Researcher: The target is a Fic family protein from Bacteroidota, and the site mixes glutamates and lysines with leucines and aromatic rings. How does a nanobody cover the greasy parts while accommodating the charges between them?

The target sequence is: MFPAARFLQVSMIEFENEILNNLLDKYEKFDSVFLTDIARVHAELLYIHPFREGNGRTARLLLNLMLRKNGWEILDFTKMNEELFEKYIFAVQSASMKNYQPMIEVIELLL

The starting nanobody is: QVQLVESGGGLVQPGRSLRLSCAASGYDIAPYPMAWYRQAPGKQRELVASILISGRPDYADSVKGRFTISRDNGKNTVYLQMNSLKPEDTAVYYCNVKGKNYWGQGTQVTVSS

Predicted complex (target, then binder):
Amino acid sequence: MFPAARFLQVSMIEFENEILNNLLDKYEKFDSVFLTDIARVHAELLYIHPFREGNGRTARLLLNLMLRKNGWEILDFTKMNEELFEKYIFAVQSASMKNYQPMIEVIELLL
Amino acid sequence: QVQLVESGGGLVQPGRSLRLSCAASGYDIAPYPMAWYRQAPGKQRELVASILISGRPDYADSVKGRFTISRDNGKNTVYLQMNSLKPEDTAVYYCNVKGKNYWGQGTQVTVSS
């Protein structure tokens, strides 16, 4: 269930204030902080679903930009099969309960 | 200087086993997911197995039930146990730090009568 249109602005302001503004300028270490932050950004943007179309492509682009900025290669979405796609959907749903570990694992599989 | 060094390849008969090792130096692999890839002559490099940071493995369908990936972070090493080897497993096997452009030089595995 995506947020109703009138709550979208509030959801995007909260996303900016609680998540984006708290990101580090640079992640010196590969650790759970970095993986959790990119998983949060990705999953929350998909949940808010701020655009009529292109939410998936926009969320994937942002994730790949964060990876490249911090010295990682971008994700290979050609690895996405039915089984991994089901894990991905579960990961987005899990993020609504603030459980980002499933999304971290999906990201690891797509690296 | 980062180095990944694969070892354990060789020539074996079908049905036999080999264990590959990938020793890392100059780089701590513990916080990274790791993978084994293989490339047969004239073919594209393909993912064989991944091991996630948690230790959870993932396998290509062609090797499920026959290959086992594992890691020993204390030795900075990743392993690939290859059982019930088939001629189609013949390839150069490469170890990789997933998400980084760090690759070993590869180790040749040849499965032939």

Modeller: Every structure and outcome here is a prediction, with no affinity measured. Numbering is sequential along each chain, not by an antibody scheme. At the start, the binder's CDR1 lies against target Phe30 and Trp72, CDR2 meets the helix carrying Glu105, Glu108 and Leu109, and CDR3 reaches Leu111 and the loop from Gly71 to Glu73. Each mutant is compared with the template, the best design so far.

Researcher: What do Y32S in CDR1 and G99A in CDR3 do together?

Modeller: They are predicted to be beneficial, and this mutant becomes the template. Binder Tyr32 rests on target Phe30 and Trp72, whereas serine makes no lasting contact. Ala99 keeps glycine's backbone hydrogen bond to target Glu73 and adds packing on Phe30, while binder Asn101 now touches Glu73. The methyl may partly replace the lost ring, but neither substitution can be credited alone.

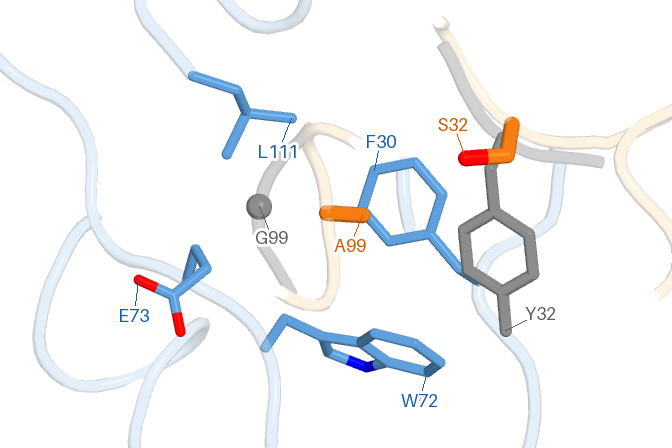
G99A and Y32S near target Phe30, Trp72, Glu73 and Leu111, with old side chains gray, new ones orange and target residues blue. Each close-up shows one of several predicted models, with close polar atoms joined by dashes; the text follows the consensus of the predictions, so the two can differ.

Researcher: And L52H, in CDR2?

Modeller: The predicted effect is strongly negative. Leu52 lies across target Glu105, Glu108 and Leu109, and with histidine the complex has no reliable pose. Glutamates have greasy stems beneath their charged tips, so this patch may suit a nonpolar group better than a polar ring.

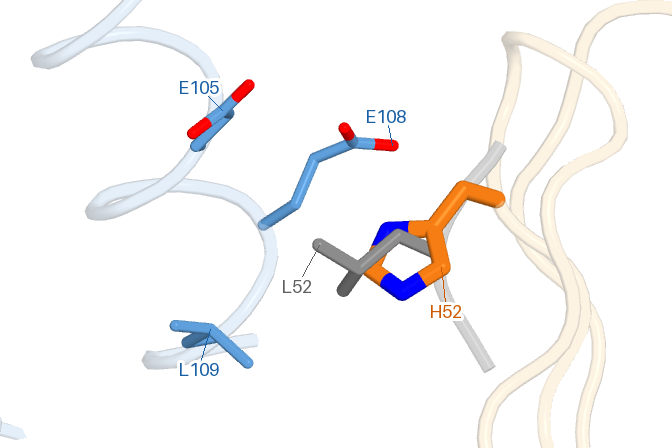
L52H beside target Glu105, Glu108 and Leu109.

Researcher: What about S54N with D58R, both in CDR2?

Modeller: That mutant is a poorer predicted binder. Ser54 only grazes target Glu105, and asparagine has no steady partner. Arg58 retains aspartate's contact with target Leu109 and forms a salt bridge to Glu105, but brings positive charge near Lys87. Binder Ile53 gains contact with the target's Ser32, while binder Pro33 leaves Glu108. Repulsion might outweigh the new bridge, though the two substitutions cannot be separated.

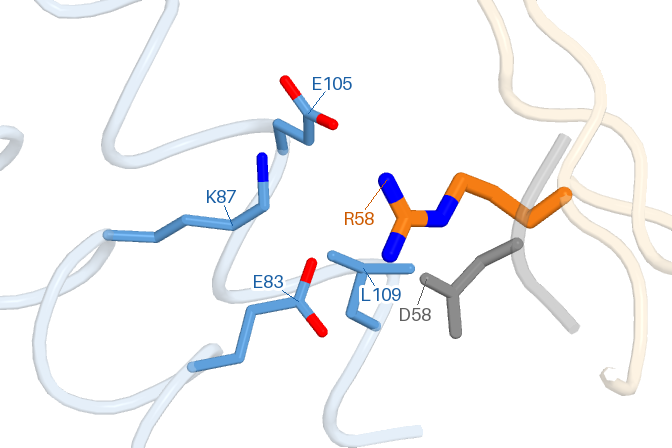
D58R among target Glu83, Lys87, Glu105 and Leu109.

Researcher: Suppose P31G in CDR1 is paired with L52Y.

Modeller: Computed binding goes down sharply. Like proline, Gly31 only brushes the target, at Phe30 and now also the target's Asp31. Tyr52 holds on to target Glu108 and Leu109 but loses Glu105, and binder Pro33 picks up Leu111. The hydroxyl may fit badly, or glycine may loosen the loop, or both.

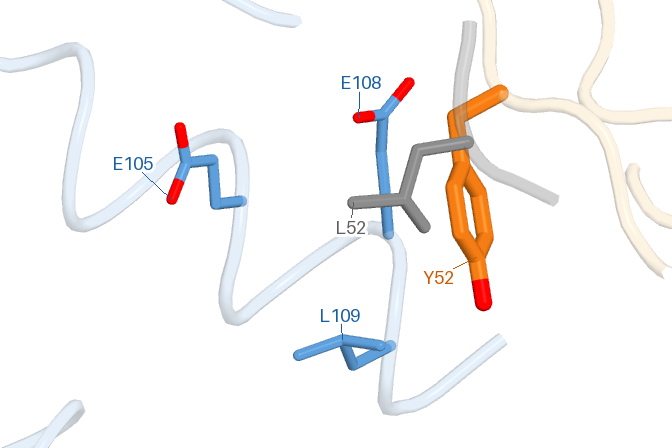
L52Y with target Glu105, Glu108 and Leu109.

Researcher: How does L52D fare?

Modeller: It is far inferior by the score, and no trustworthy placement emerges. Aspartate would trade leucine's packing for a negative charge next to target Glu105 and Glu108, which probably repel it.

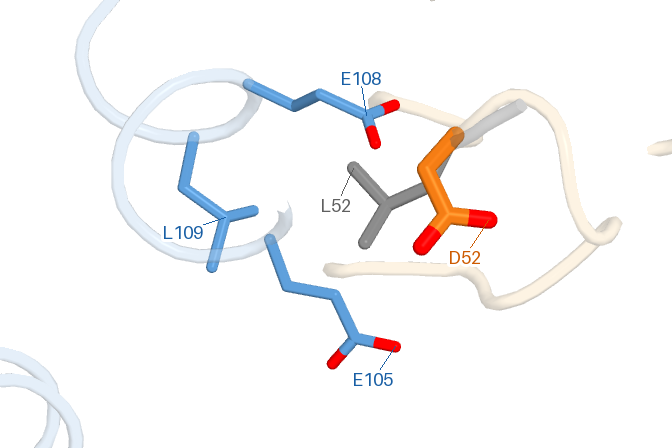
L52D laid onto the earlier design's pose, beside target Glu105, Glu108 and Leu109.

Researcher: And I53K, one residue along?

Modeller: It is predicted to be highly deleterious. Ile53 presses against target Glu108 and hydrogen-bonds to it through the backbone. With lysine, the docking becomes uncertain. An opposite charge nearby is apparently no replacement for a compact, branched hydrophobic group.

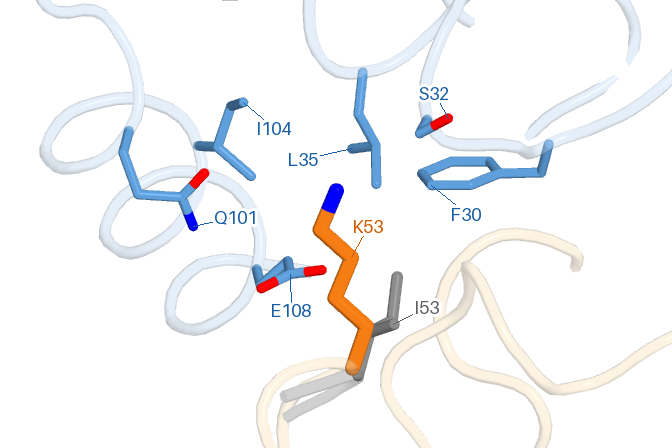
I53K near target Phe30, Leu35, Ile104 and Glu108.

Researcher: What happens with N101L in CDR3?

Modeller: Computed binding goes down. Both asparagine and leucine touch target Glu73, and binder Pro31 gains contact with the target's Asp31. These contacts do not explain the decline, although an amide may be the better neighbour for a carboxylate.

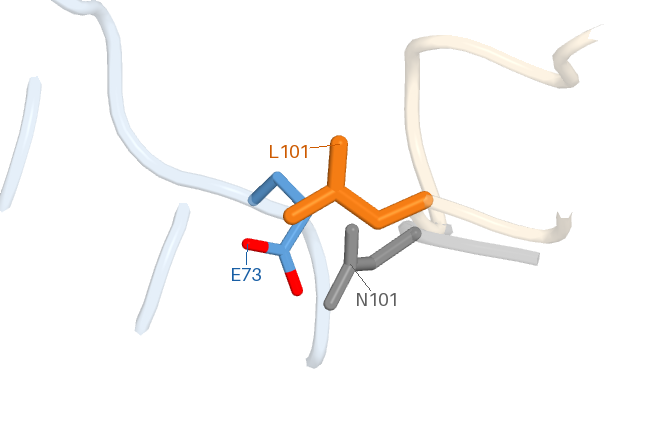
N101L next to target Glu73.

Researcher: What does P31D do?

Modeller: It gives a better predicted binder and joins the template. Proline scarcely reaches target Phe30, whereas the binder's new Asp31 forms a salt bridge with target Lys29. Binder Pro33 also gains packing on target Leu111, and binder Lys98 hydrogen-bonds to that residue's backbone. Giving a little-used position a complementary charge plausibly accounts for the gain.

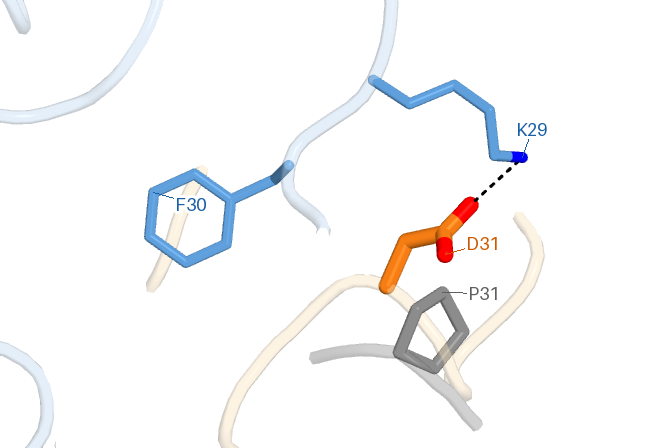
P31D near target Lys29 and Phe30.

Researcher: And K98I, in CDR3?

Modeller: The predicted effect is negative, and large. Lys98 sits near target Lys79, a like charge, but it also lies against Leu111 and hydrogen-bonds to its backbone. Isoleucine leaves the binding mode unresolved. It removes the charge but cannot make that side-chain bond, which seems to matter more.

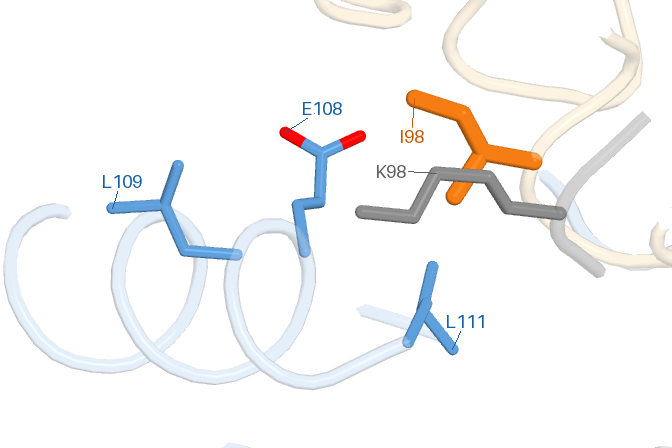
K98I beside target Glu108, Leu109 and Leu111.

Researcher: What about R56K in CDR2 with K100M in CDR3?

Modeller: The pair is predicted to be neutral, so the template stays. Lys56 preserves arginine's salt bridge to target Glu105 without its closeness to Lys87. Met100 still lies on target Trp72 but gives up lysine's hydrogen bond to the Gly71 backbone. Binder Asp58 gains a bridge to target Lys87 while approaching the like-charged Glu83. Gains and losses may cancel.

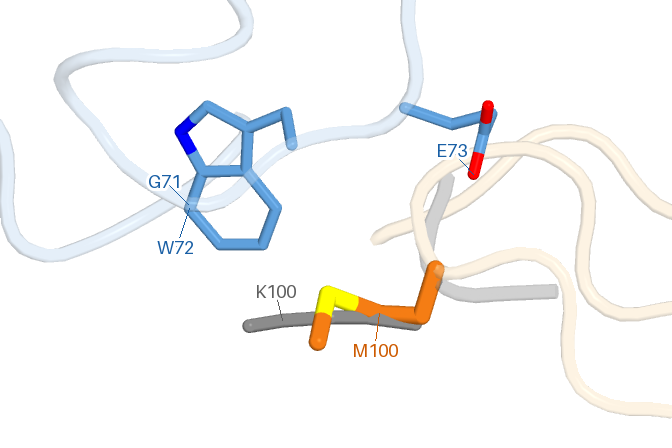
K100M with target Gly71, Trp72 and Glu73.

Researcher: How does A99M compare?

Modeller: It is a much poorer predicted binder. Methionine keeps alanine's Phe30 contact and Glu73 backbone bond, and extends to target Leu67, Trp72, Leu75 and Leu111. But the nanobody shifts. Although binder Asp31 gains a backbone bond to Phe30, binder Pro33 loses Glu108 and Leu111, and binder Leu52 loses Glu105. The longer side chain seems to make its contacts at the expense of the wider fit.

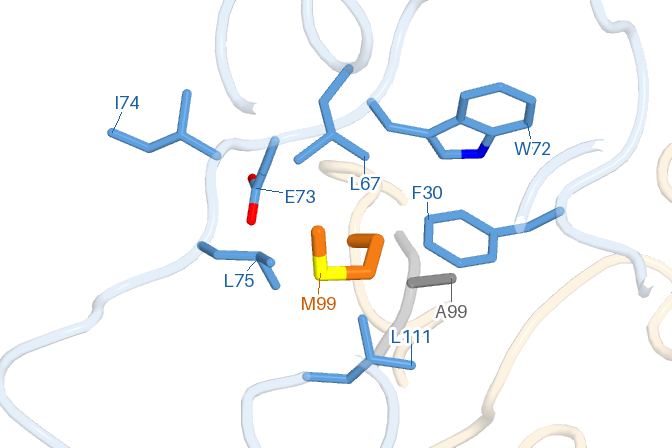
A99M among target Phe30, Leu67, Trp72, Glu73, Leu75 and Leu111.

Researcher: And L52F?

Modeller: It is superior by the score and is carried forward. Phenylalanine covers target Glu105, Glu108 and Leu109, just as leucine does. Elsewhere, binder Ile53 reaches Leu35, binder Asp31 packs against Lys29, and binder Asp58 bridges to Lys87. Binder Lys98 is no longer near Lys79, and its backbone partner changes from Leu111 to Glu108. A broad nonpolar face probably seats better here, without the polar atoms of histidine, aspartate or tyrosine.

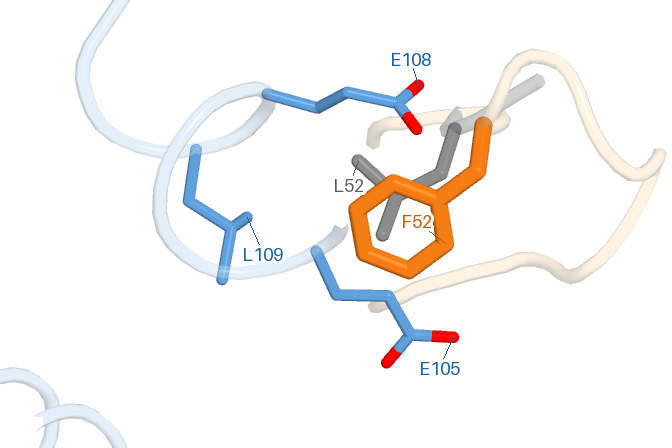
L52F against target Glu105, Glu108 and Leu109.

Researcher: What is the effect of K98Y?

Modeller: Computed binding falls steeply, and no dependable pose is found. Lys98 in this template bonds to the backbone of target Glu108 and rests on Leu111. Neither tyrosine nor isoleucine replaces it, suggesting a need for a slender, flexible chain with a hydrogen-bond donor at its tip.

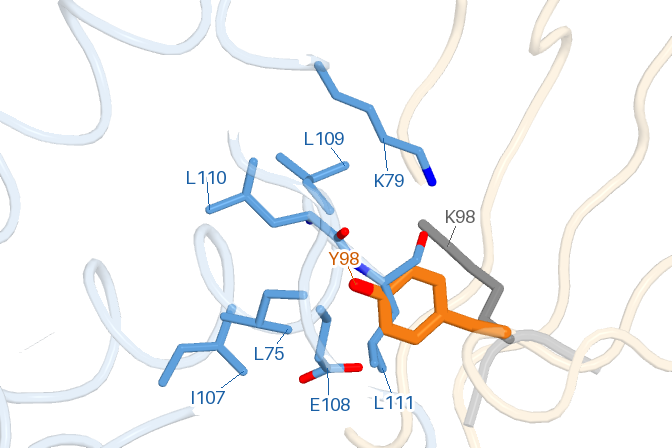
K98Y laid onto the earlier design's pose, near target Lys79, Glu108, Leu109 and Leu111.

Researcher: What about I53P?

Modeller: It is predicted to be severely deleterious, with the nanobody's placement left in doubt. Ile53 now contacts target Phe30, Leu35 and Glu108, and retains its backbone bond to Glu108. Proline has no backbone NH to donate and a shorter reach, so it probably undermines both roles.

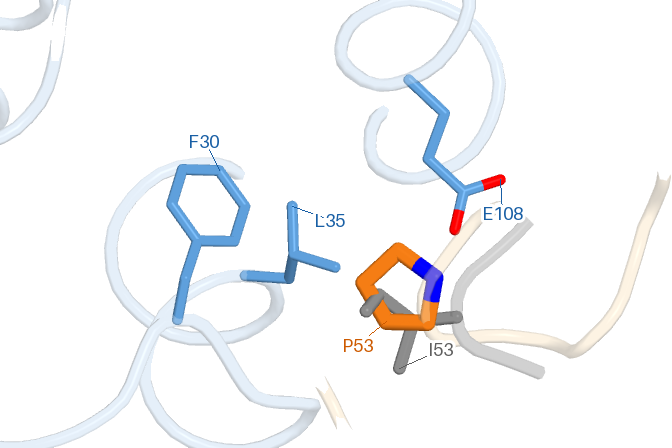
I53P with target Phe30, Leu35 and Glu108.

Researcher: And I53H together with K100T?

Modeller: That mutant is markedly inferior by the score. His53 keeps target Leu35 and the backbone bond to Glu108, and adds Ile104 packing and a side-chain bond to Glu108, but loses Phe30. Thr100 stays on target Trp72 without lysine's bond to Gly71. The pose moves: binder Tyr27 and Asp28 engage the target's Lys29 and Phe30 loop, while binder Asp31 loses its packing on Lys29 and Pro33 comes off Glu108 and Leu111. The displacement may outweigh the new bonds, but neither substitution is isolated.

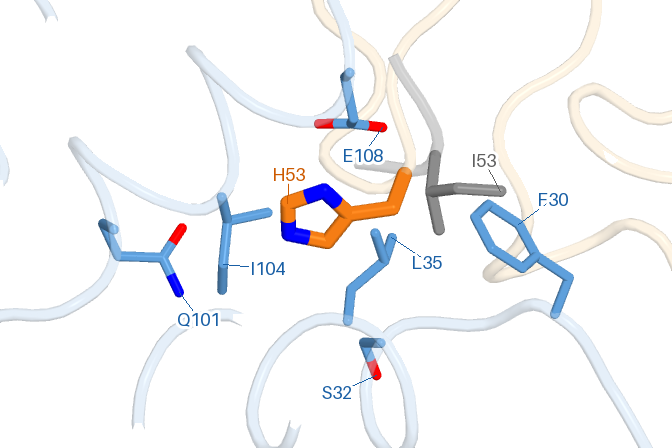
I53H near target Phe30, Leu35, Ile104 and Glu108.

Researcher: What does N96L in CDR3 do?

Modeller: Computed binding is essentially unchanged, and the template is retained. Neither side chain has a persistent target contact, which probably explains the indifference. Binder Asp31 regains its salt bridge to target Lys29, and framework Asp61 is no longer close to target Glu83, without a clear net benefit.

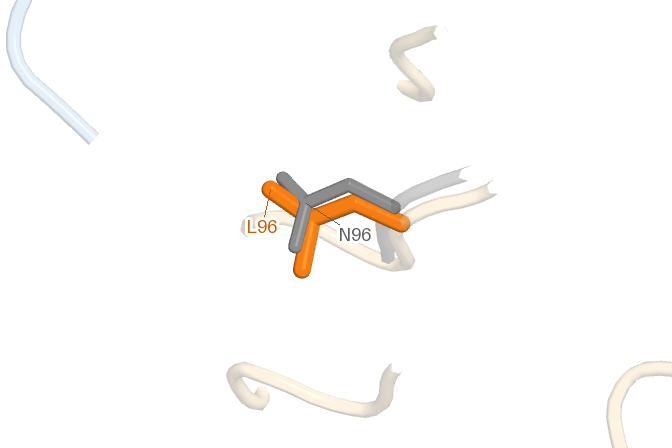
N96L, with no target residue close enough to be drawn.

Researcher: Which design is best overall?

Modeller: The one carrying P31D, Y32S, L52F and G99A. It is a far better predicted binder than the start, with a confidently modelled interface.

Its sequence is: QVQLVESGGGLVQPGRSLRLSCAASGYDIADSPMAWYRQAPGKQRELVASIFISGRPDYADSVKGRFTISRDNGKNTVYLQMNSLKPEDTAVYYCNVKAKNYWGQGTQVTVSS

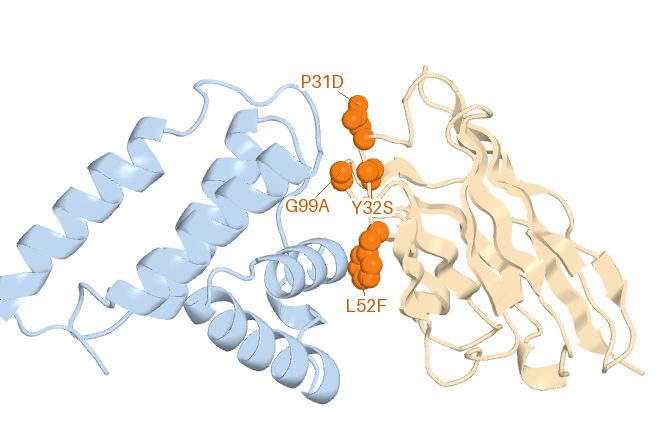
The final complex, with the target pale blue, the binder pale orange and side chains that differ from the start as orange spheres.

Researcher: So what does this target want from a binder?

Modeller: The predictions favor a nonpolar centre. Binder Phe52 covers the Glu105, Glu108 and Leu109 patch, Ile53 supplies packing and a backbone bond to Glu108, and Pro33 lies against Phe30, Glu108 and Leu111. In CDR3, they favor Lys98 donating to the target backbone, a small residue at 99 with its backbone bonded to Glu73, a side chain at 100 resting on Trp72, and asparagine over leucine at 101. Around that centre, the favored charges are complementary: binder Asp31 by Lys29, a base at 56 by Glu105, and Asp58 by Lys87.

They disfavor polar side chains at 52, lysine or proline at 53, isoleucine or tyrosine at 98, and methionine's bulk at 99. Extra contacts are predicted to be a poor bargain when they come with a shift that pulls the nanobody off those it already has.